The target is the competence protein TfoX from Pseudomonadota.

Target sequence: MDNEAIEEMFEAVSPISIRKMFGGKGIYRDGVIFALELRDEILLKADAETAPLFSAAGARQWTYEGKKGKPVLMPYWSVPDAALDDPDEMAKWARLACEAGFRTAKT

Starting nanobody, numbered sequentially along the chain: QVQLQESGGGLVEAGGSLRLSCLGSGLTGGFMVIGWFRQAPGKEREFVASIIMSNNKTNYADSVKGRFTISRDNAKNTVYLQMSSLKPEDTAVYYCAGLTETSTTVWGQGTQVTVSS

Co-folded model of the target and the binder:
Amino acid sequence: MDNEAIEEMFEAVSPISIRKMFGGKGIYRDGVIFALELRDEILLKADAETAPLFSAAGARQWTYEGKKGKPVLMPYWSVPDAALDDPDEMAKWARLACEAGFRTAKT
Amino acid sequence: QVQLQESGGGLVEAGGSLRLSCLGSGLTGGFMVIGWFRQAPGKEREFVASIIMSNNKTNYADSVKGRFTISRDNAKNTVYLQMSSLKPEDTAVYYCAGLTETSTTVWGQGTQVTVSS
Repeated sequence: MDNEAIEEMFEAVSPISIRKMFGGKGIYRDGVIFALELRDEILLKADAETAPLFSAAGARQWTYEGKKGKPVLMPYWSVPDAALDDPDEMAKWARLACEAGFRTAKT
Repeated sequence: QVQLQESGGGLVEAGGSLRLSCLGSGLTGGFMVIGWFRQAPGKEREFVASIIMSNNKTNYADSVKGRFTISRDNAKNTVYLQMSSLKPEDTAVYYCAGLTETSTTVWGQGTQVTVSS
């Protein structure tokens, strides 16, 4: 996904900055990462407070196989389907991800 | 202040039915999603069912599919969990939780459901 498309998707939380990362892109607001782009998929940051509600919304947690075949659970979740078709919903989920990013950065 | 309050818990025999209610108050906007979670003694809290408020799409844990139904009554600001064919393993404290449009997560205090064999 090119940077212009990412900026359009996250207009409600602009300004954002995009940094190339190993395997994809990091998406930042005010120096705090709140989303990733991996292989044309956007993943939103969640923390302990919000992750249950991402799961409840049908989102999938980014997981990869770690050492010894054990799964590593990343604090990044797919965009709920309701938000992909509705820019007003996307704005709400994006702001929630920014809030989770800011809470996480303070620890 | 925004609150969610559960009610309708109690003791029921295996095979029985029970309806839980989740009442919202103090919210001037809406919820993006409301869900039910449960926690049995000595176990971690687990997802049960959810409803997306924008399109009414529902989701269920595999362990409750076909037995539990989530629904809503917008006029009463209430979400329901209709539980049927209850089993002893459904015994838990049931929590209602919601994500608001202002990015606030709200949890109820929980209601006990006990299913006797």

All structures and binding outcomes here are computed predictions, and none has been checked by experiment.

## Round 1: G98A and L99Q

The binder with G98A and L99Q should bind far less avidly than the starting design, which remains the current lead. In the lead's CDR3, L99 rests against the target's hydrophobic L53, W93 and L96, while G98 grazes L53. The variant has no reliable pose. A polar amide probably suits this greasy patch poorly, though the added methyl at 98 could also contribute.

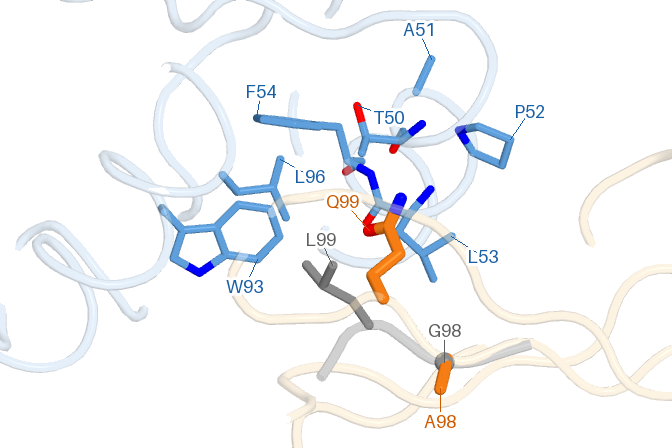
L99Q and G98A overlaid on the earlier pose near target L53, W93 and L96, with old side chains gray, new ones orange and target residues blue. In every panel, a dashed line is a polar contact in that particular model; the text follows the consensus of the predictions, so the two can differ.

## Round 2: G98L and T105F

Modeling G98L with T105F appears to impair binding severely. Both sit in CDR3 next to the target's L53, and T105 also touches target E49. No dependable complex emerges. Both swaps add bulk near the same leucine, so crowding is plausible, but neither can be singled out.

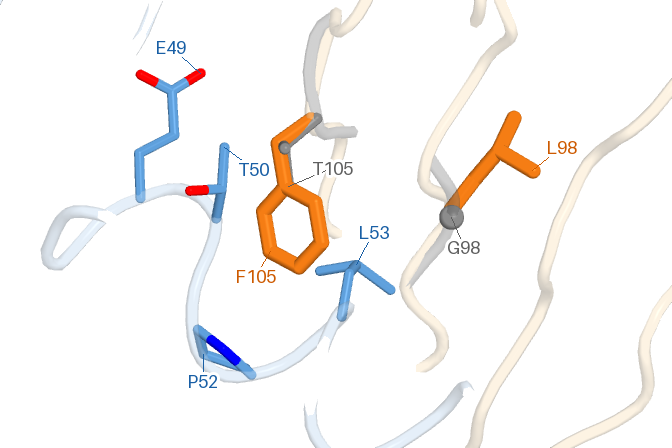
T105F and G98L overlaid on the earlier pose beside target E49, P52 and L53.

## Round 3: S50L

Following S50L, the binder is predicted to bind much more weakly. S50 in CDR2 lies against the target's A56 and hydrogen-bonds to its backbone. With leucine, the binder cannot be placed with confidence. Leucine cannot make that bond, and it is probably too large for a spot so close to the target helix.

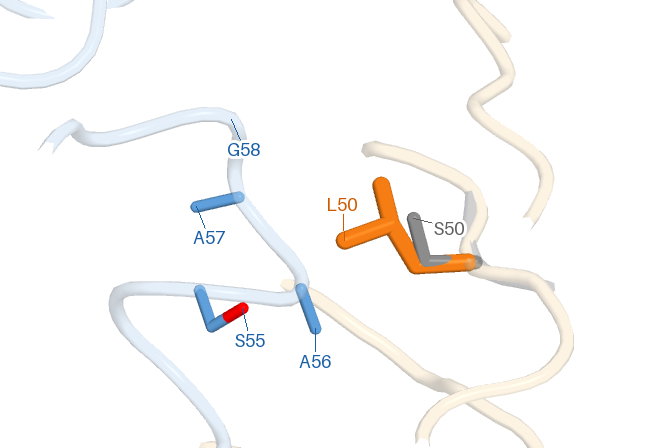
S50L overlaid on the earlier pose near target S55, A56 and A57.

## Round 4: I52E and T102P

When I52E and T102P are modeled, the complex is greatly destabilized. I52 in CDR2 covers the target's A57, whereas T102 in CDR3 has no lasting contact. The new pose is uncertain. A carboxylate is a poor partner for an alanine methyl, and proline could reshape CDR3, so either may be responsible.

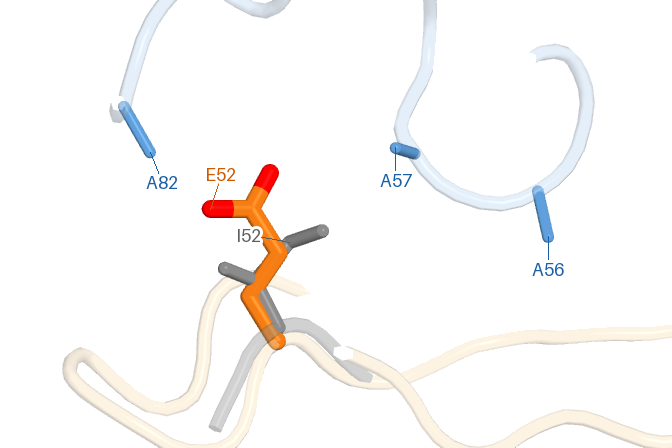
I52E overlaid on the earlier pose near target A56, A57 and A82.

## Round 5: M32E and S50L

For the M32E and S50L variant, binding probably deteriorates sharply. In the lead, M32 of CDR1 lies along the target's K92 and W93, and S50 bonds to the target backbone at A56. The variant finds no trustworthy pose. S50L alone already has this effect, so little can be learned about glutamate at 32.

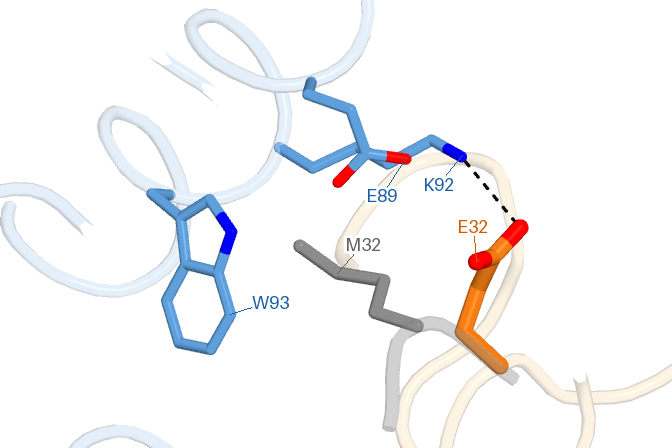
M32E with target E89, K92 and W93.

## Round 6: S54N

The binder with S54N should bind less avidly than the current lead. S54 in CDR2 touches the target's E89. Asparagine keeps that contact and adds a hydrogen bond to D86 in a target loop. These contacts do not explain the decline, and they show that an extra hydrogen bond need not improve a design.

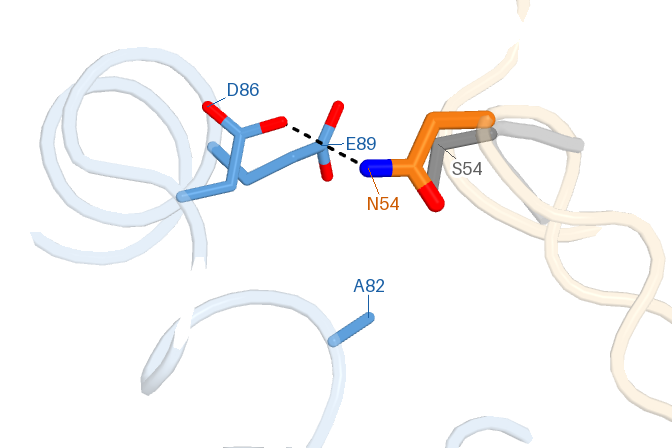
S54N with target A82, D86 and E89.

## Round 7: S54N and S103T

Here S54N is modeled with S103T, and the pair appears to impair binding heavily. The lead's S54 meets target E89, and its CDR3 residue S103 meets target L96. The variant has no settled placement. Because S54N alone costs less and retains a pose, suspicion falls on S103T or on the combination.

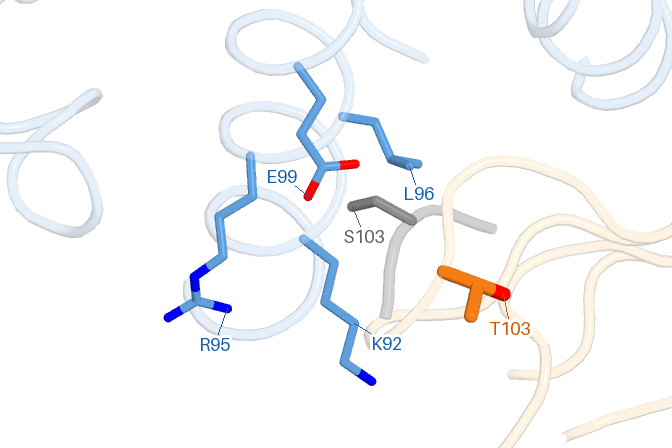
S103T with target K92, R95, L96 and E99.

## Round 8: M32L and S54R

Following M32L and S54R, the binder is expected to bind more weakly. Leucine keeps methionine's contacts with the target's K92 and W93. Arginine still touches target E89 and gains a salt bridge to D86, while the binder's T105 loses contact with target L53. As in round 6, reaching D86 brings no net benefit, although the cost here cannot be assigned to one swap.

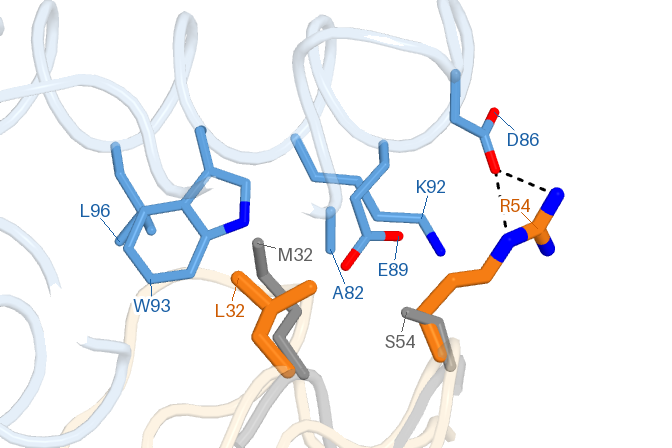
M32L and S54R with target D86, E89, K92 and W93.

## Round 9: S103T

When S103T is modeled alone, the complex is strongly destabilized. The serine touches the target's L96, but the threonine variant yields no credible pose. This swap is therefore enough to account for round 7. Threonine branches right next to the backbone, which may disturb the local shape of CDR3 or its fit against the target helix.

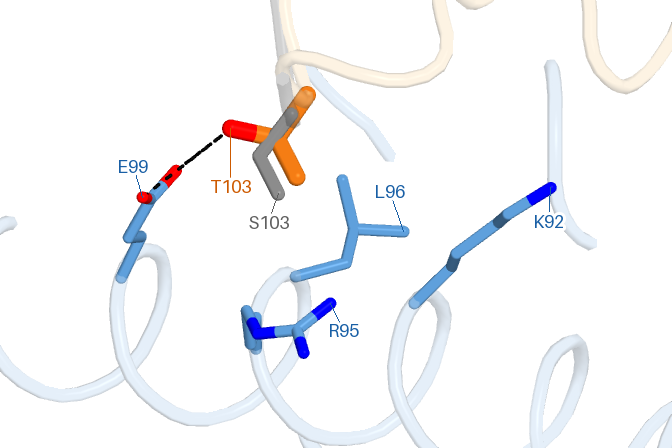
S103T with target K92, R95, L96 and E99.

## Round 10: M32V and V33F

For the M32V and V33F variant, binding probably deteriorates a great deal. In the lead's CDR1, M32 reaches the target's K92 and W93, and V33 fits against L53 and A56. The variant's position is unresolved. Valine may be too short at 32, or phenylalanine too bulky at 33.

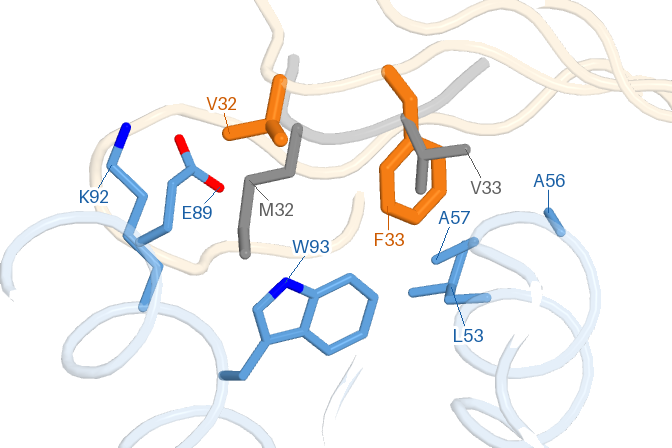
V33F and M32V with target L53, A56, K92 and W93.

## Round 11: V33I

The binder with V33I should bind less avidly than the current lead. Isoleucine keeps valine's contacts with target L53 and A56 and extends to A57. The binder's I52, however, loses target A57, and its K57 loses a salt bridge to target D81. Binder S54 trades close contact with target E89 for a hydrogen bond, and T105 gains a backbone bond to target E49. One extra carbon seems enough to shift the neighboring CDR2 unfavorably.

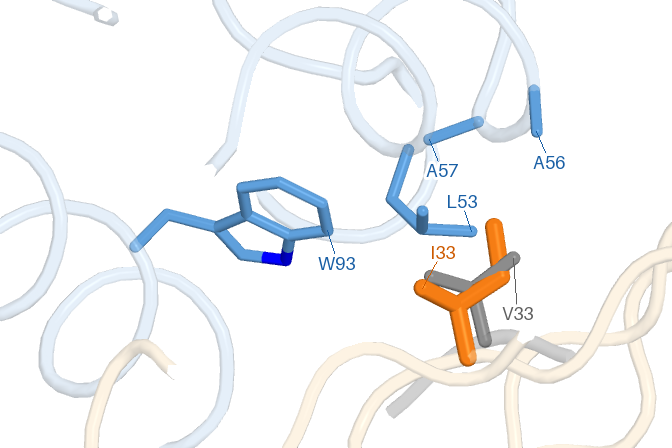
V33I with target L53, A56, A57 and W93.

## Round 12: S50G and K57Y

Modeling S50G with K57Y appears to enhance binding, and this variant becomes the current lead. Glycine gives up the hydrogen bond to target A56 and only brushes that residue. Tyrosine gives up the salt bridge to target D81 without finding a stable partner.

The gains lie elsewhere: binder F47 meets target S55, I52 meets target A82, and N59 meets target G58, though S54 leaves target E89. Removing the side chain at 50 may let this face settle more snugly, which would fit the poor result with leucine. Neither swap is tested alone, so the credit belongs to the pair.

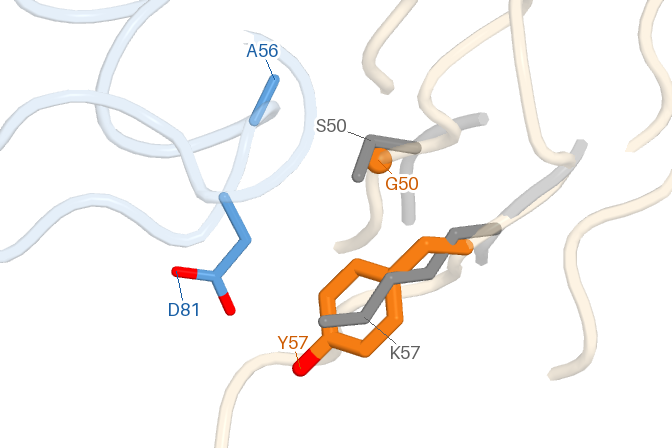
S50G and K57Y with target A56 and D81.

## Round 13: S103W

Following S103W, the binder is predicted to bind more strongly, and the swap joins S50G and K57Y in the current lead. Before the swap, S103 touches target L96 and hydrogen-bonds to the backbone of K92. Tryptophan loses that bond but spreads across the target's R95, L96 and E99, and makes a backbone hydrogen bond to target R103.

Elsewhere, binder Y57 replaces I52 against target A82, S54 bonds to target E89, and T105 now bonds to target E49 through its backbone. The broad ring probably helps by covering the leucine and the nonpolar stems of its charged neighbors. Unlike threonine, it carries its bulk away from the backbone.

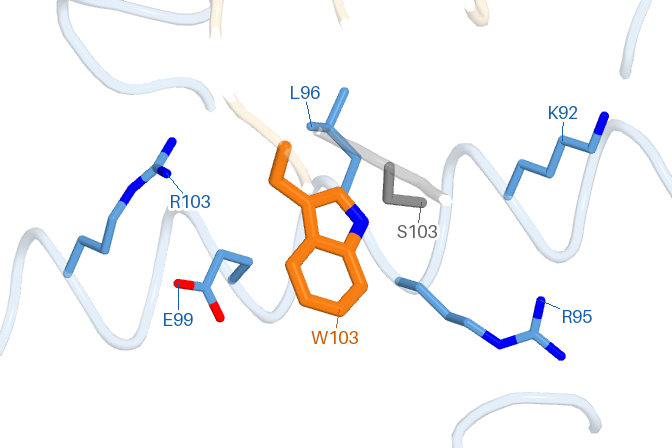
S103W with target K92, R95, L96, E99 and R103.

## Round 14: N59V and W103Y

When N59V and W103Y are modeled, the complex is about as stable as before, and the current lead stays. Valine keeps asparagine's contacts with target A57 and G58 but loses its hydrogen bonds to the A56 and A57 backbone. Tyrosine still covers target R95, L96 and E99, without the bond to R103. Binder V33 also loses target L53 and A57. Unless the swaps offset each other, aromatic coverage seems to matter more than these hydrogen bonds.

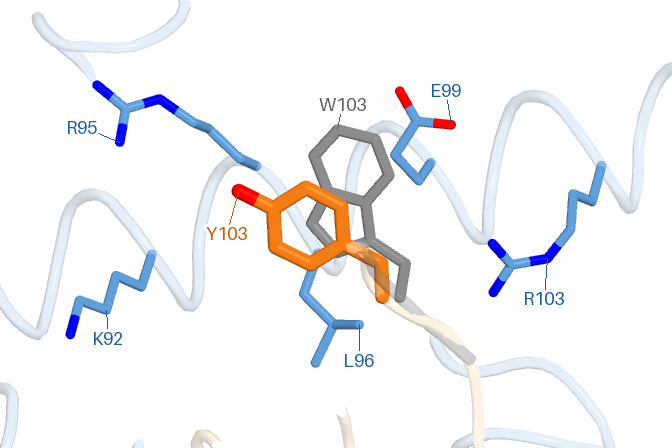
W103Y with target R95, L96, E99 and R103.

## Round 15: T104K

For the T104K variant, binding probably persists essentially unchanged, and the swap is not kept. T104 in CDR3 only skims the target's E49. Lysine skims E49 and R103 and forms no salt bridge. Binder L99 gains target T50, while T105 loses its close fit against E49. Position 104 seems peripheral enough to accept a long, charged side chain.

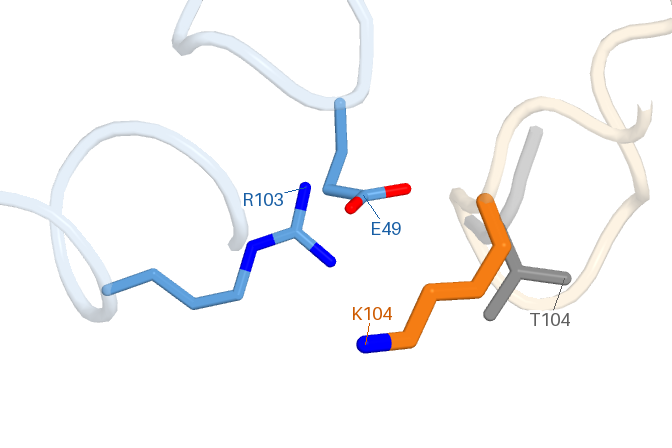
T104K with target E49 and R103.

## Round 16: N55F and L99I

The binder with N55F and L99I should bind far less avidly than the current lead. N55 in CDR2 has only glancing contact with target A82 and D86, while L99 fills the patch formed by L53, W93 and L96. The variant has no reliable pose. Isoleucine's different branching may spoil that fit, or phenylalanine may sit badly near the acidic target loop.

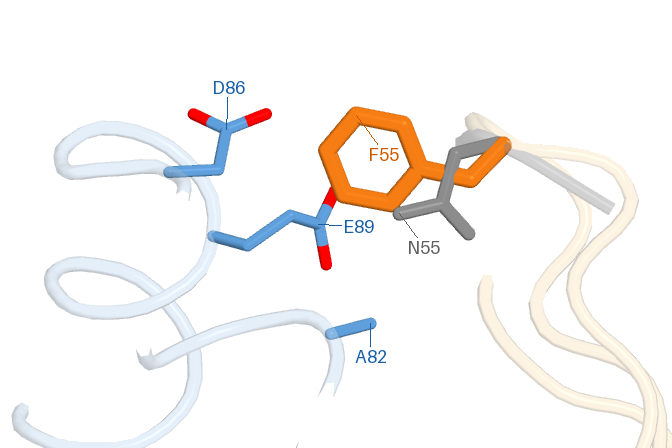
N55F with target A82, D86 and E89.

## Round 17: G35D

Modeling G35D appears to impair binding drastically. G35, at the end of CDR1, lies just within reach of the target's L53 and A56. With aspartate, no convincing complex forms. The swap probably forces a charge into a tight, nonpolar space with nothing to balance it.

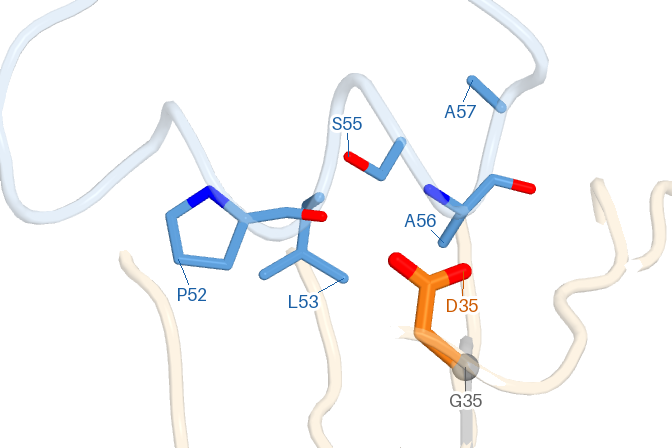
G35D overlaid on the earlier pose near target P52, L53 and A56.

## Round 18: N55Y and E101I

Following N55Y and E101I, the binder is expected to bind much more weakly. The lead's N55 sits at the edge of target A82 and D86, and its CDR3 residue E101 forms a salt bridge with target K92. The variant's placement is uncertain. Isoleucine cannot make that bridge, but an aromatic at 55 also features in round 16, so either swap could be the cause.

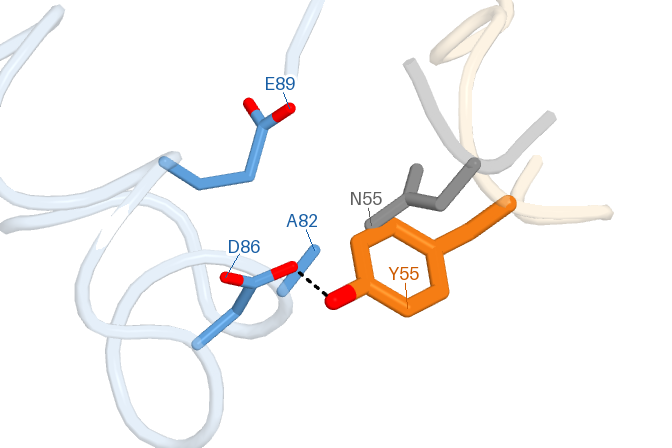
N55Y with target A82, D86 and E89.

## The final design

The best design is the one from round 13, carrying S50G, K57Y and S103W. Its modeled interface is confident, and it is predicted to bind far better than the starting nanobody.

Final sequence: QVQLQESGGGLVEAGGSLRLSCLGSGLTGGFMVIGWFRQAPGKEREFVAGIIMSNNYTNYADSVKGRFTISRDNAKNTVYLQMSSLKPEDTAVYYCAGLTETWTTVWGQGTQVTVSS

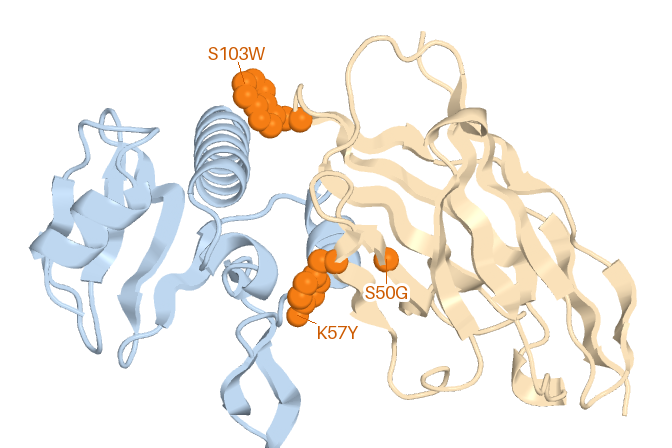
The whole final complex, with the target pale blue, the binder pale orange and the side chains that differ from the start as orange spheres.

## What this target wants

The predictions favor close, nonpolar coverage of two helical stretches of TfoX. Binder V33 and L99 cover target L53 and W93, with L99 also reaching L96 and M32 lying along K92 and W93. Framework residues F37, F47 and W107 cover the target from P52 to A56, and I52 meets target A57. Around this core, binder E101 pairs with target K92, S54 bonds to E89, and T105 bonds to E49.

The models favor a large aromatic at binder position 103, against target R95, L96 and E99. Tryptophan gives the only gain traced to a single swap, and tyrosine appears tolerated. They also favor glycine at 50 together with tyrosine at 57, and retaining valine at 33 and glycine at 35. Positions 59 and 104 look more forgiving.

Swaps to avoid, by these predictions, include leucine at 50, isoleucine at 33, aspartate at 35 and threonine at 103. Lengthening residue 54 toward target D86 brings no benefit. Variants altering binder M32, I52, N55, G98, L99, E101, T102 or T105 all fare worse, though only in paired swaps, so their individual roles remain uncertain.